The site on this SMP-30/Gluconolactonase/LRE-like region domain-containing protein from Verrucomicrobiota mixes nonpolar side chains with glutamates and arginines. A binder has to displace water from that surface while compensating any polar group it covers. The candidate here is a 63-residue minibinder. Nothing below is measured: the structures are predictions, and every judgment about binding is inferred from them.

Target sequence: MLNTDSGNVIAKIDISGDPDEIFYDSKYHRIYTLCGAGKINILDQIDPNTYAVSTKIDTKDGARTGLFVPERQALFVAIPHRGSQDAEIREYKIE

Starting binder: MIPFYYYMTVKDKDGNVYDVYVNEDGEYFWLKVDPDTFEHIGFSAINSDPDELLKSGEYIEIN

In silico complex, binder last:
């Protein structure tokens, strides 16, 4: 998936909320996960074979779909319509 | 950040369904959805103005 050289790296990651999408940022050696419970996890590389969650960002319930655009240093996240929650796409700047 | 808001839902000739979003600058995101449940599948590589594609007949607006 993300680092085929390290077969067990994903198994060492503490990913909360059953991630629906996973993106690899090869420029900064980071993993971004989107969870339907309304979370973004940012995982930093600790060593060549290990990633750990460094930041958790709250989004909105059901926001499980996104797009990582490295040229804009941005993660776009689709927010579904739910009751009073309007459908939108949010841009999260990733530095 | 310029927010993207829902604009319209379209269907292609193969039965794929997309919710299209637009911002104030006229940029588009096309979000593919399940044609039966309308659950989000994922962002499409399509970023065109849907009104232009509707004129071409490649897509139809639904709902």
């Amino acid at each position: 998936m993300l680092n085929t050289d390290s077969g067990n790296v994903i198994a060492k990651i503490d990913i909360s909320g059953d991630p629906d999408e996973i993106f690899y940022d090869s420029k900064y050696h980071r993993i971004y996960t989107l969870c339907g419970a309304g979370k973004i996890n940012i995982l930093d590389q600790i060593d060549p074979n290990t990633y750990a969650v460094s930041t958790k960002i709250d989004t909105k319930d059901g926001a499980r779909t996104g797009l990582f655009v490295p040229e804009r240093q941005a993660l776009f996240v689709a927010i579904p319509h739910r009751g009073s929650q309007d459908a939108e796409i949010r841009e999260y700047k990733i530095e | 950040m310029i927010p993207f808001y829902y604009y319209m839902t379209v269907k292609d000739k193969d039965g794929n369904v997309y919710d299209v979003y637009v911002n104030e600058d006229g940029e588009y995101f096309w979000l593919k959805v399940d044609p039966d449940t309308f659950e989000h599948i994922g962002f499409s590589a399509i970023n065109s103005d849907p009104d232009e594609l509707l004129k071409s007949g490649e897509y139809i607006e639904i709902n």

Each variant is made from the incumbent, the best design so far, and is compared with it.

The first variant changes binder isoleucine 2 to threonine and phenylalanine 4 to tyrosine, both in the first strand. Neither old residue has assignable contacts, because the starting design cannot be placed reliably on the target. The pair is a predicted gain and becomes the incumbent. Binder Tyr4 lies against target Phe76 and Ile89 and forms a backbone-to-backbone hydrogen bond with the latter, while binder Thr2 grazes target Glu91. Strand pairing may be settling the pose, though neither change can be credited separately.

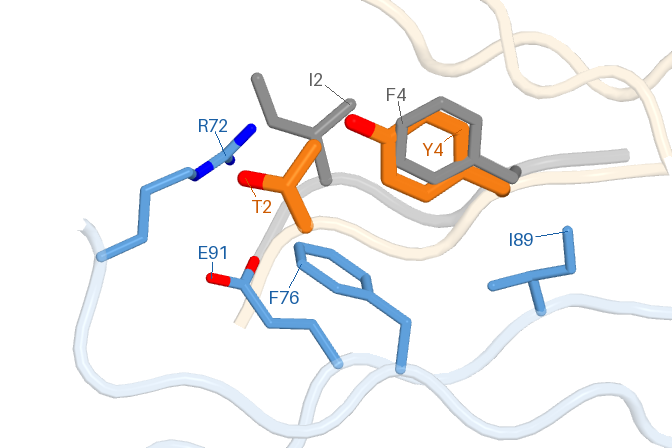
Binder phenylalanine 4 to tyrosine and isoleucine 2 to threonine, with old side chains gray, new ones orange, and target Arg72, Phe76, Ile89 and Glu91 blue. In every panel, a dashed line is a polar contact in that particular model; a bond that most other predictions lack is treated as absent in the text.

Further along that strand, binder tyrosine 6 to phenylalanine removes the hydroxyl from a residue that only brushes target Ala87. The ranking is essentially unchanged, and the incumbent stays. The new ring makes the same faint contact, so the hydroxyl probably contributes little.

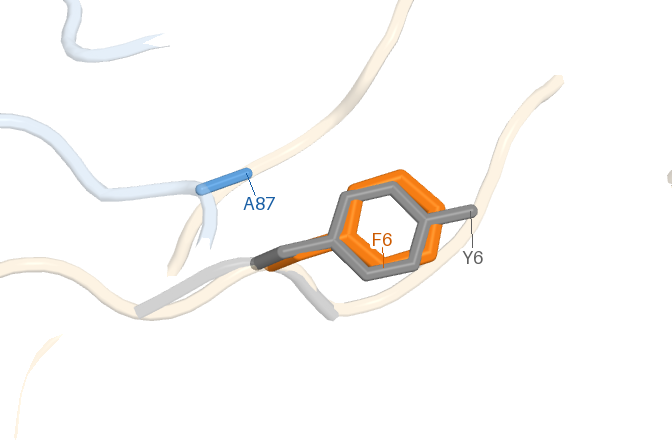
Binder tyrosine 6 to phenylalanine, beside target Ala87.

Binder tyrosine 4 to arginine comes together with methionine 8 to lysine. The tyrosine covers target Phe76 and Ile89 and pairs with the Ile89 backbone, whereas the methionine has no consistent partner. This variant ranks worse. It has no dependable pose, possibly because a positive charge is unwelcome near target Arg72 and the nonpolar patch, although the lysine could also be responsible.

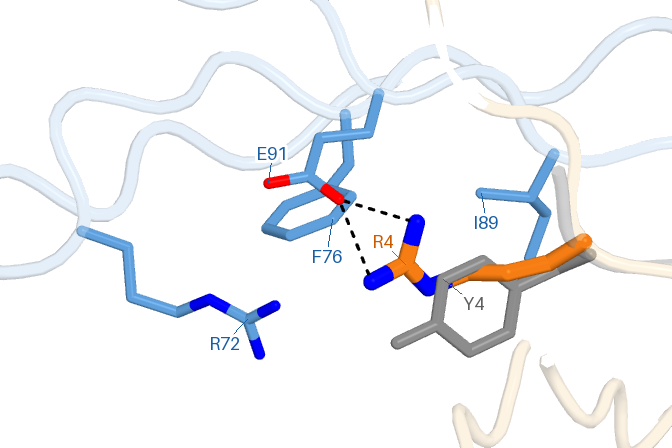
Binder tyrosine 4 to arginine, with target Arg72, Phe76, Ile89 and Glu91.

In the binder's fourth strand, isoleucine 41 to leucine reshapes a side chain in marginal contact with target Thr65. Predicted binding is about the same, and the change is not kept. Leucine makes no lasting contact, which suggests that the original touch is dispensable.

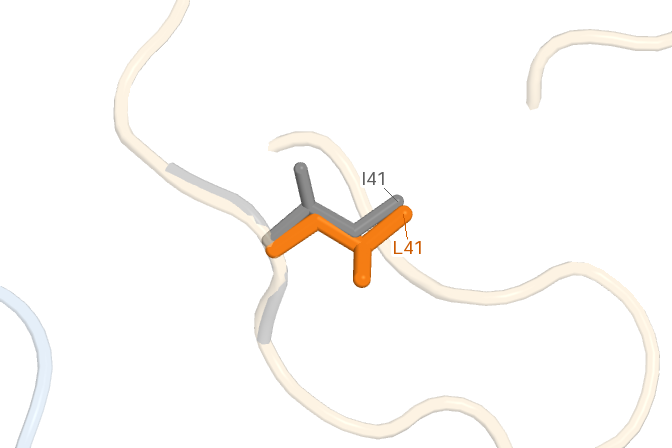
Binder isoleucine 41 to leucine, with no target residue near enough to draw.

Binder tyrosine 6 to histidine puts a smaller, polar ring where the old one skims target Ala87. The variant ranks about level with the incumbent, which remains. Histidine does not consistently reach the target, so this contact also appears to matter little.

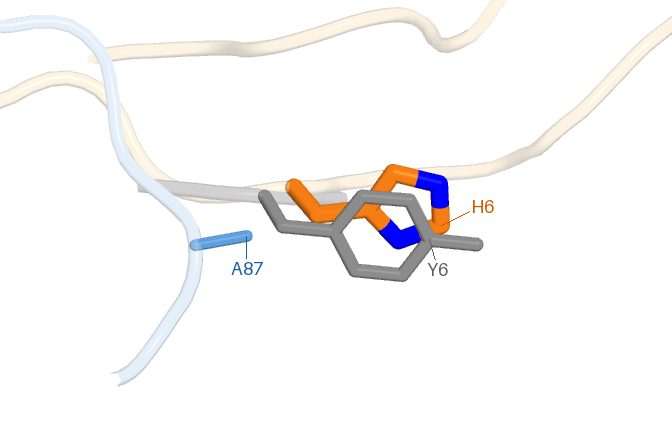
Binder tyrosine 6 to histidine, beside target Ala87.

On the binder's second strand, tyrosine 21 to tryptophan enlarges a ring that rests on target Ala87, Glu88 and Ile89. There is no clear predicted gain or loss, so tyrosine stays. Tryptophan covers the same residues and binder Glu39 gains a salt bridge to target Arg82, but binder Tyr4 loses its packing and backbone bond with target Ile89. These shifts may roughly cancel.

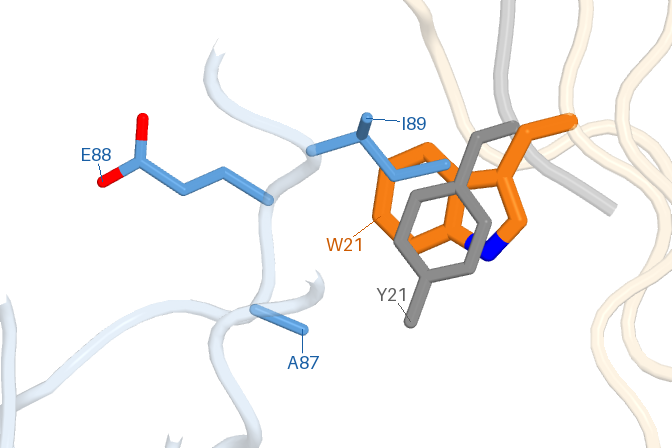
Binder tyrosine 21 to tryptophan, with target Ala87, Glu88 and Ile89.

The next variant combines binder threonine 2 to methionine with tyrosine 21 to glutamate. The threonine lightly touches target Glu91, and the tyrosine spans target Ala87 to Ile89. The result is a large predicted loss, with no reliable placement of the binder. Trading a broad ring for a negative charge beside target Glu88 is a plausible cause, but the pairing leaves that unproven.

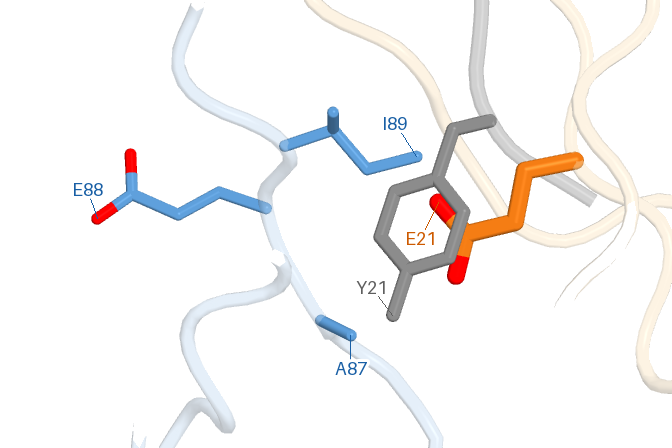
Binder tyrosine 21 to glutamate, with target Ala87, Glu88 and Ile89.

Binder phenylalanine 29 to tryptophan, in the third strand, accompanies phenylalanine 43 to valine, in the fourth. Both old rings contact target Phe76 and Ile89, and binder Phe43 also reaches target Thr65, Gly66, Leu67 and Ala78. Together the changes rank far worse, and the complex becomes uncertain. Valine may leave a hollow over this largely nonpolar surface, tryptophan may crowd it, or both.

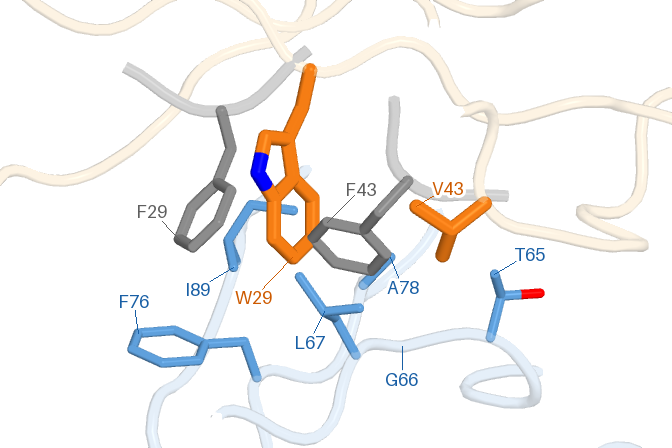
Binder phenylalanine 43 to valine and phenylalanine 29 to tryptophan, with target Thr65, Gly66, Leu67, Phe76, Ala78 and Ile89.

Binder tyrosine 21 to asparagine, made alone, replaces the ring lying across target Ala87, Glu88 and Ile89 with a short amide. It is predicted to impair binding severely, and no trustworthy pose remains. Since tryptophan is tolerated here, the position seems to need a large, flat packing surface.

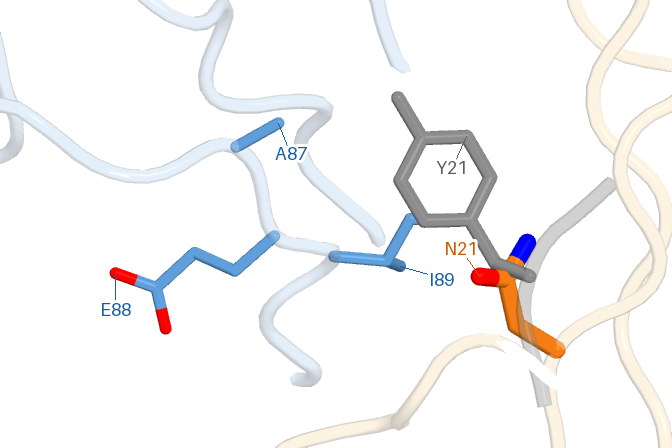
Binder tyrosine 21 to asparagine, with target Ala87, Glu88 and Ile89.

Another variant joins binder tyrosine 4 to glutamate with histidine 40 to isoleucine. The tyrosine sits on target Phe76 and Ile89, and the histidine, in a loop, meets target Thr65, Ala78 and Pro80. The ranking hardly moves, and neither change is carried forward. Both new residues keep those contacts, and the backbone bond to target Ile89 survives, though the glutamate lies near the like charge of target Glu91. Binder Met1 and Leu31 gain packing on target Arg90 and Ile89 respectively, and binder Thr2 pairs with the target Glu91 backbone. Meanwhile binder Tyr21 leaves target Ala87, and binder Phe29 leaves target Ile89. Position 4 apparently can do without a ring in this combination, perhaps because backbone pairing does not require one.

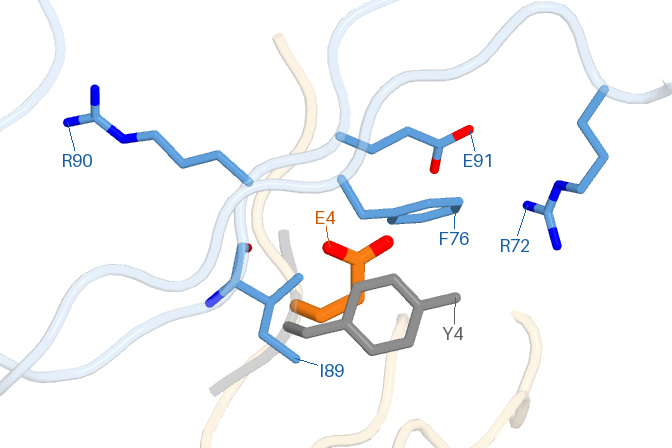
Binder tyrosine 4 to glutamate, with target Arg72, Phe76, Ile89, Arg90 and Glu91.

Binder proline 3 to methionine is tried with leucine 31 to arginine. The proline grazes target Glu88 and Ile89, while the third-strand leucine leans on target Ala78. A large predicted loss follows, leaving the binder without a well-defined position. Burying arginine's charge against nonpolar surface would be costly, though removing proline could also alter the first strand.

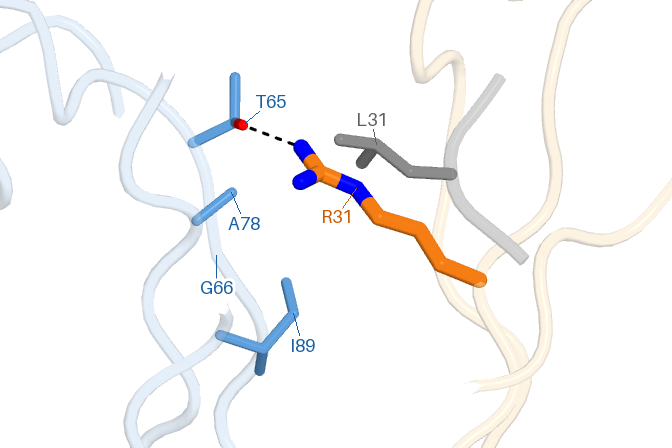
Binder leucine 31 to arginine, with target Thr65, Gly66, Ala78 and Ile89.

Binder histidine 40 to glutamine exchanges the loop's ring, which contacts target Thr65, Ala78 and Pro80, for a flexible amide. The variant ranks far better and becomes the incumbent. Glutamine retains only target Pro80, and binder Phe29 loses target Ile89. The new contacts arise at the binder's N-terminus: its Met1 meets target Arg90, its Thr2 pairs with the target Glu91 backbone, and its Tyr4 hydrogen bonds to that same glutamate. A slimmer loop residue may let the first strand seat more fully. However, the Met1 and Thr2 contacts also appear in the isoleucine-bearing variant without a predicted gain, so they cannot be the whole explanation.

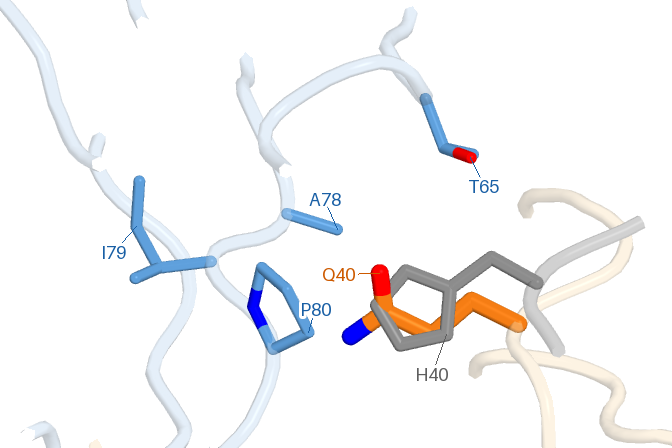
Binder histidine 40 to glutamine, with target Thr65, Ala78, Ile79 and Pro80.

At the same position, binder glutamine 40 to phenylalanine substitutes a large nonpolar ring for the amide resting on target Pro80. This is predicted to impair binding greatly, and no credible complex emerges. The rigid ring probably exceeds the room available, given that histidine and isoleucine are both accommodated.

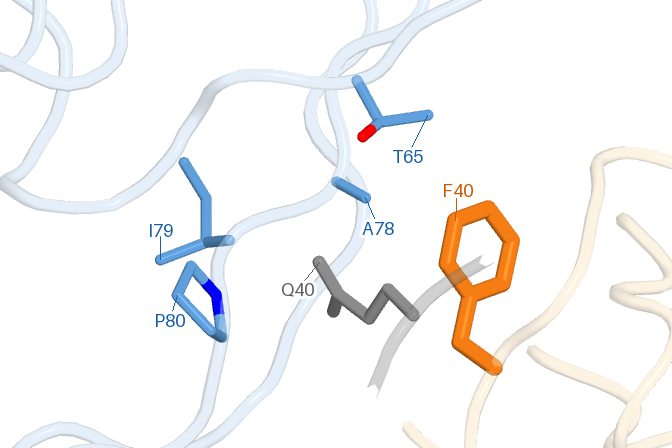
Binder glutamine 40 to phenylalanine, with target Thr65, Ala78, Ile79 and Pro80.

Binder phenylalanine 43 to tyrosine adds a hydroxyl to the ring nestled among target Thr65, Gly66, Leu67, Phe76, Ala78 and Ile89. It ranks far worse and cannot be positioned with confidence. The likely reason is a close-fitting pocket that offers the hydroxyl neither space nor a suitable hydrogen-bond partner.

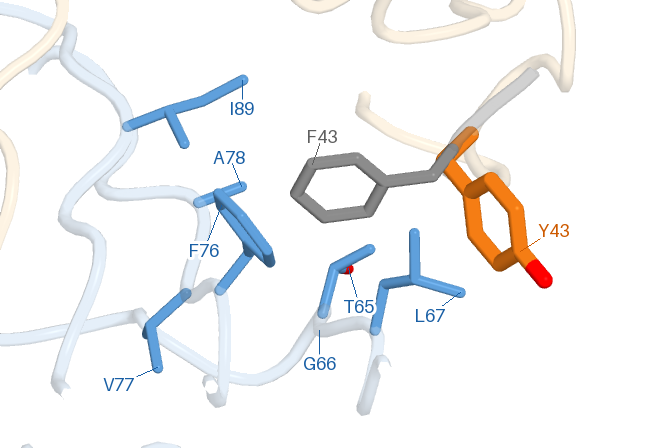
Binder phenylalanine 43 to tyrosine, overlaid on the incumbent's pose, with target Thr65, Gly66, Leu67, Phe76, Val77, Ala78 and Ile89.

Binder tyrosine 6 to arginine is paired with glutamate 27 to aspartate. The tyrosine just reaches target Ala87, and the third-strand glutamate forms a salt bridge with target Arg72 while lying near target Glu91. The combination is a predicted loss. Arginine keeps the light touch, but aspartate has no stable partner. Its shorter reach plausibly costs the salt bridge, and position 6 is tolerant in other variants, although an effect of the added positive charge cannot be excluded.

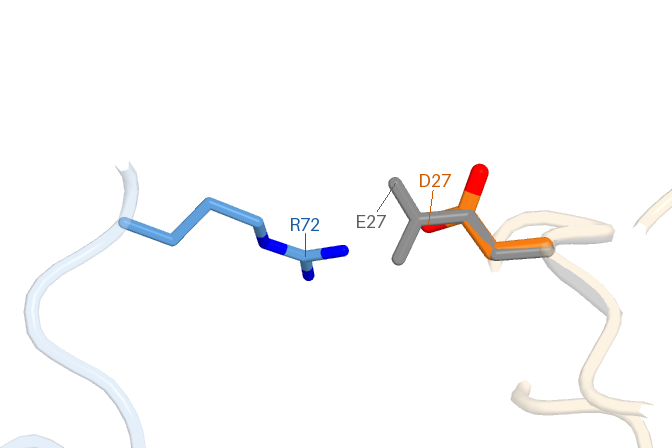
Binder glutamate 27 to aspartate, with target Arg72.

At the binder's N-terminus, methionine 1 to phenylalanine alters the residue lying against target Arg90 and Tyr92. Predicted binding holds about steady, and methionine is retained. The ring contacts the same residues, suggesting that either nonpolar shape serves.

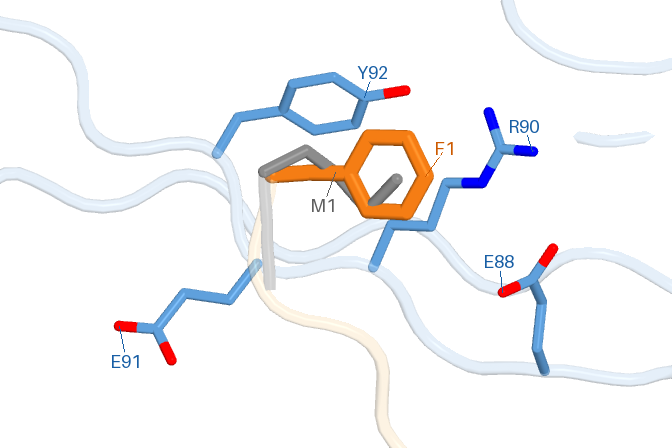
Binder methionine 1 to phenylalanine, with target Glu88, Arg90, Glu91 and Tyr92.

Binder phenylalanine 29 to threonine shrinks a side chain that, in the incumbent, contacts target Phe76. The change is predicted to improve binding and is carried forward. Threonine rests on target Ile89 instead, and binder Phe43 extends its packing to target Val77. A small, beta-branched residue suits a strand and may give that ring room to settle.

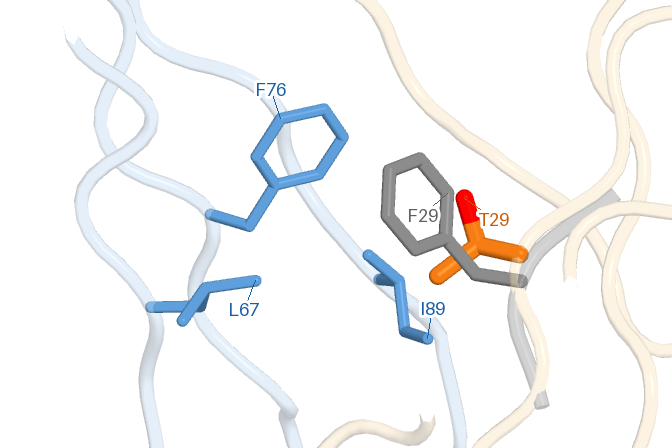
Binder phenylalanine 29 to threonine, with target Leu67, Phe76 and Ile89.

In the binder's helix, serine 56 to leucine replaces a residue with no regular target contact. The variant ranks about the same and is set aside. Leucine also finds no partner, presumably because it lies away from the interface.

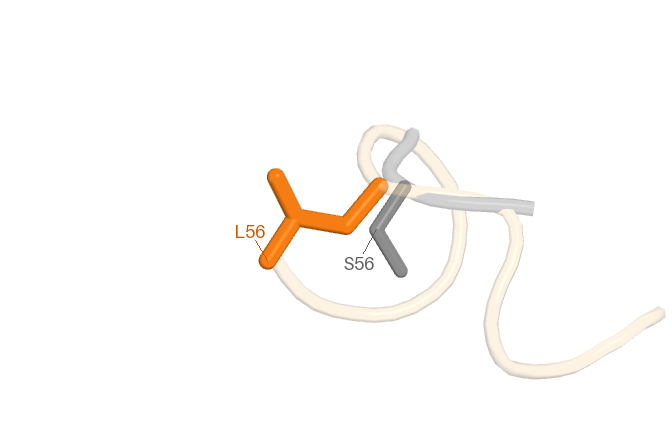
Binder serine 56 to leucine, with no target residue near enough to draw.

Binder phenylalanine 38 to tyrosine adds a hydroxyl to a loop residue that does not consistently meet the target. The predicted effect is neutral, and the incumbent stands. Tyrosine is equally unengaged, so its hydroxyl probably remains in water.

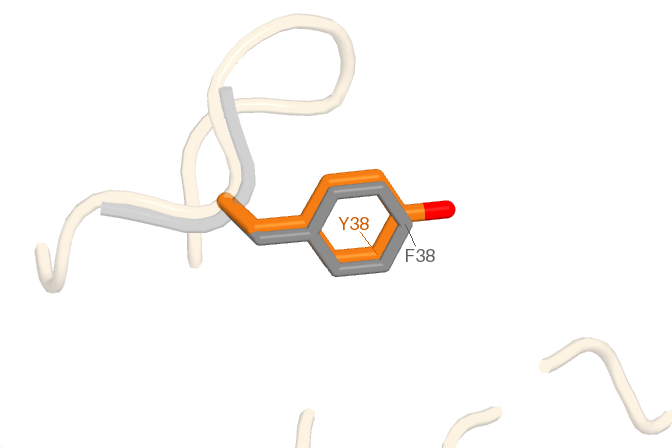
Binder phenylalanine 38 to tyrosine, with no target residue near enough to draw.

The best design overall carries isoleucine 2 to threonine, phenylalanine 4 to tyrosine, phenylalanine 29 to threonine and histidine 40 to glutamine. It ranks far better than the start, and its interface is predicted with confidence.

Final binder: MTPYYYYMTVKDKDGNVYDVYVNEDGEYTWLKVDPDTFEQIGFSAINSDPDELLKSGEYIEIN

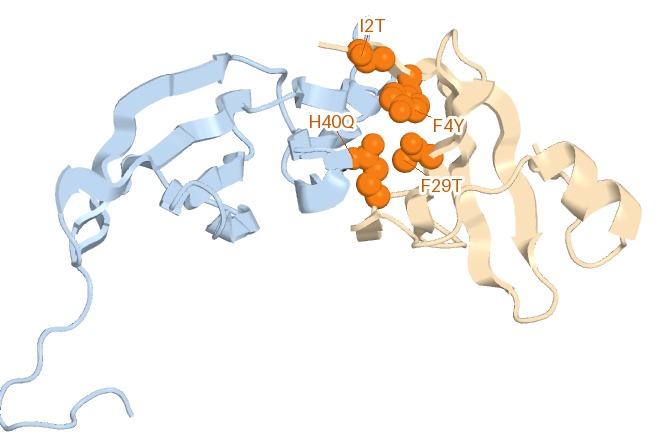
The whole final complex, with the target pale blue, the binder pale orange, and side chains that differ from the start as orange spheres.

The predictions favor a binder that pairs a strand with the target and fits closely over the adjoining nonpolar surface. Binder Thr2 and Tyr4 supply backbone hydrogen bonds to target Glu91 and Ile89, with methionine or phenylalanine at position 1 covering target Arg90 and Tyr92. Binder position 43 is best served by phenylalanine, seated around target Leu67, Phe76 and Ala78, and position 21 by tyrosine or tryptophan over target Glu88 and Ile89. The favored supporting residues are threonine at binder position 29 and glutamine at 40. Binder Leu31 on target Ala78 and binder Glu27 reaching target Arg72 also look worth keeping, though that evidence comes from paired changes.

The changes tried at binder positions 38, 41 and 56, like the ring swaps at 6, offer no predicted benefit. The predictions argue most directly against a hydroxyl on the ring at 43, a short polar residue at 21 and a bulky nonpolar ring at 40, and more tentatively against arginine at 4 or 31.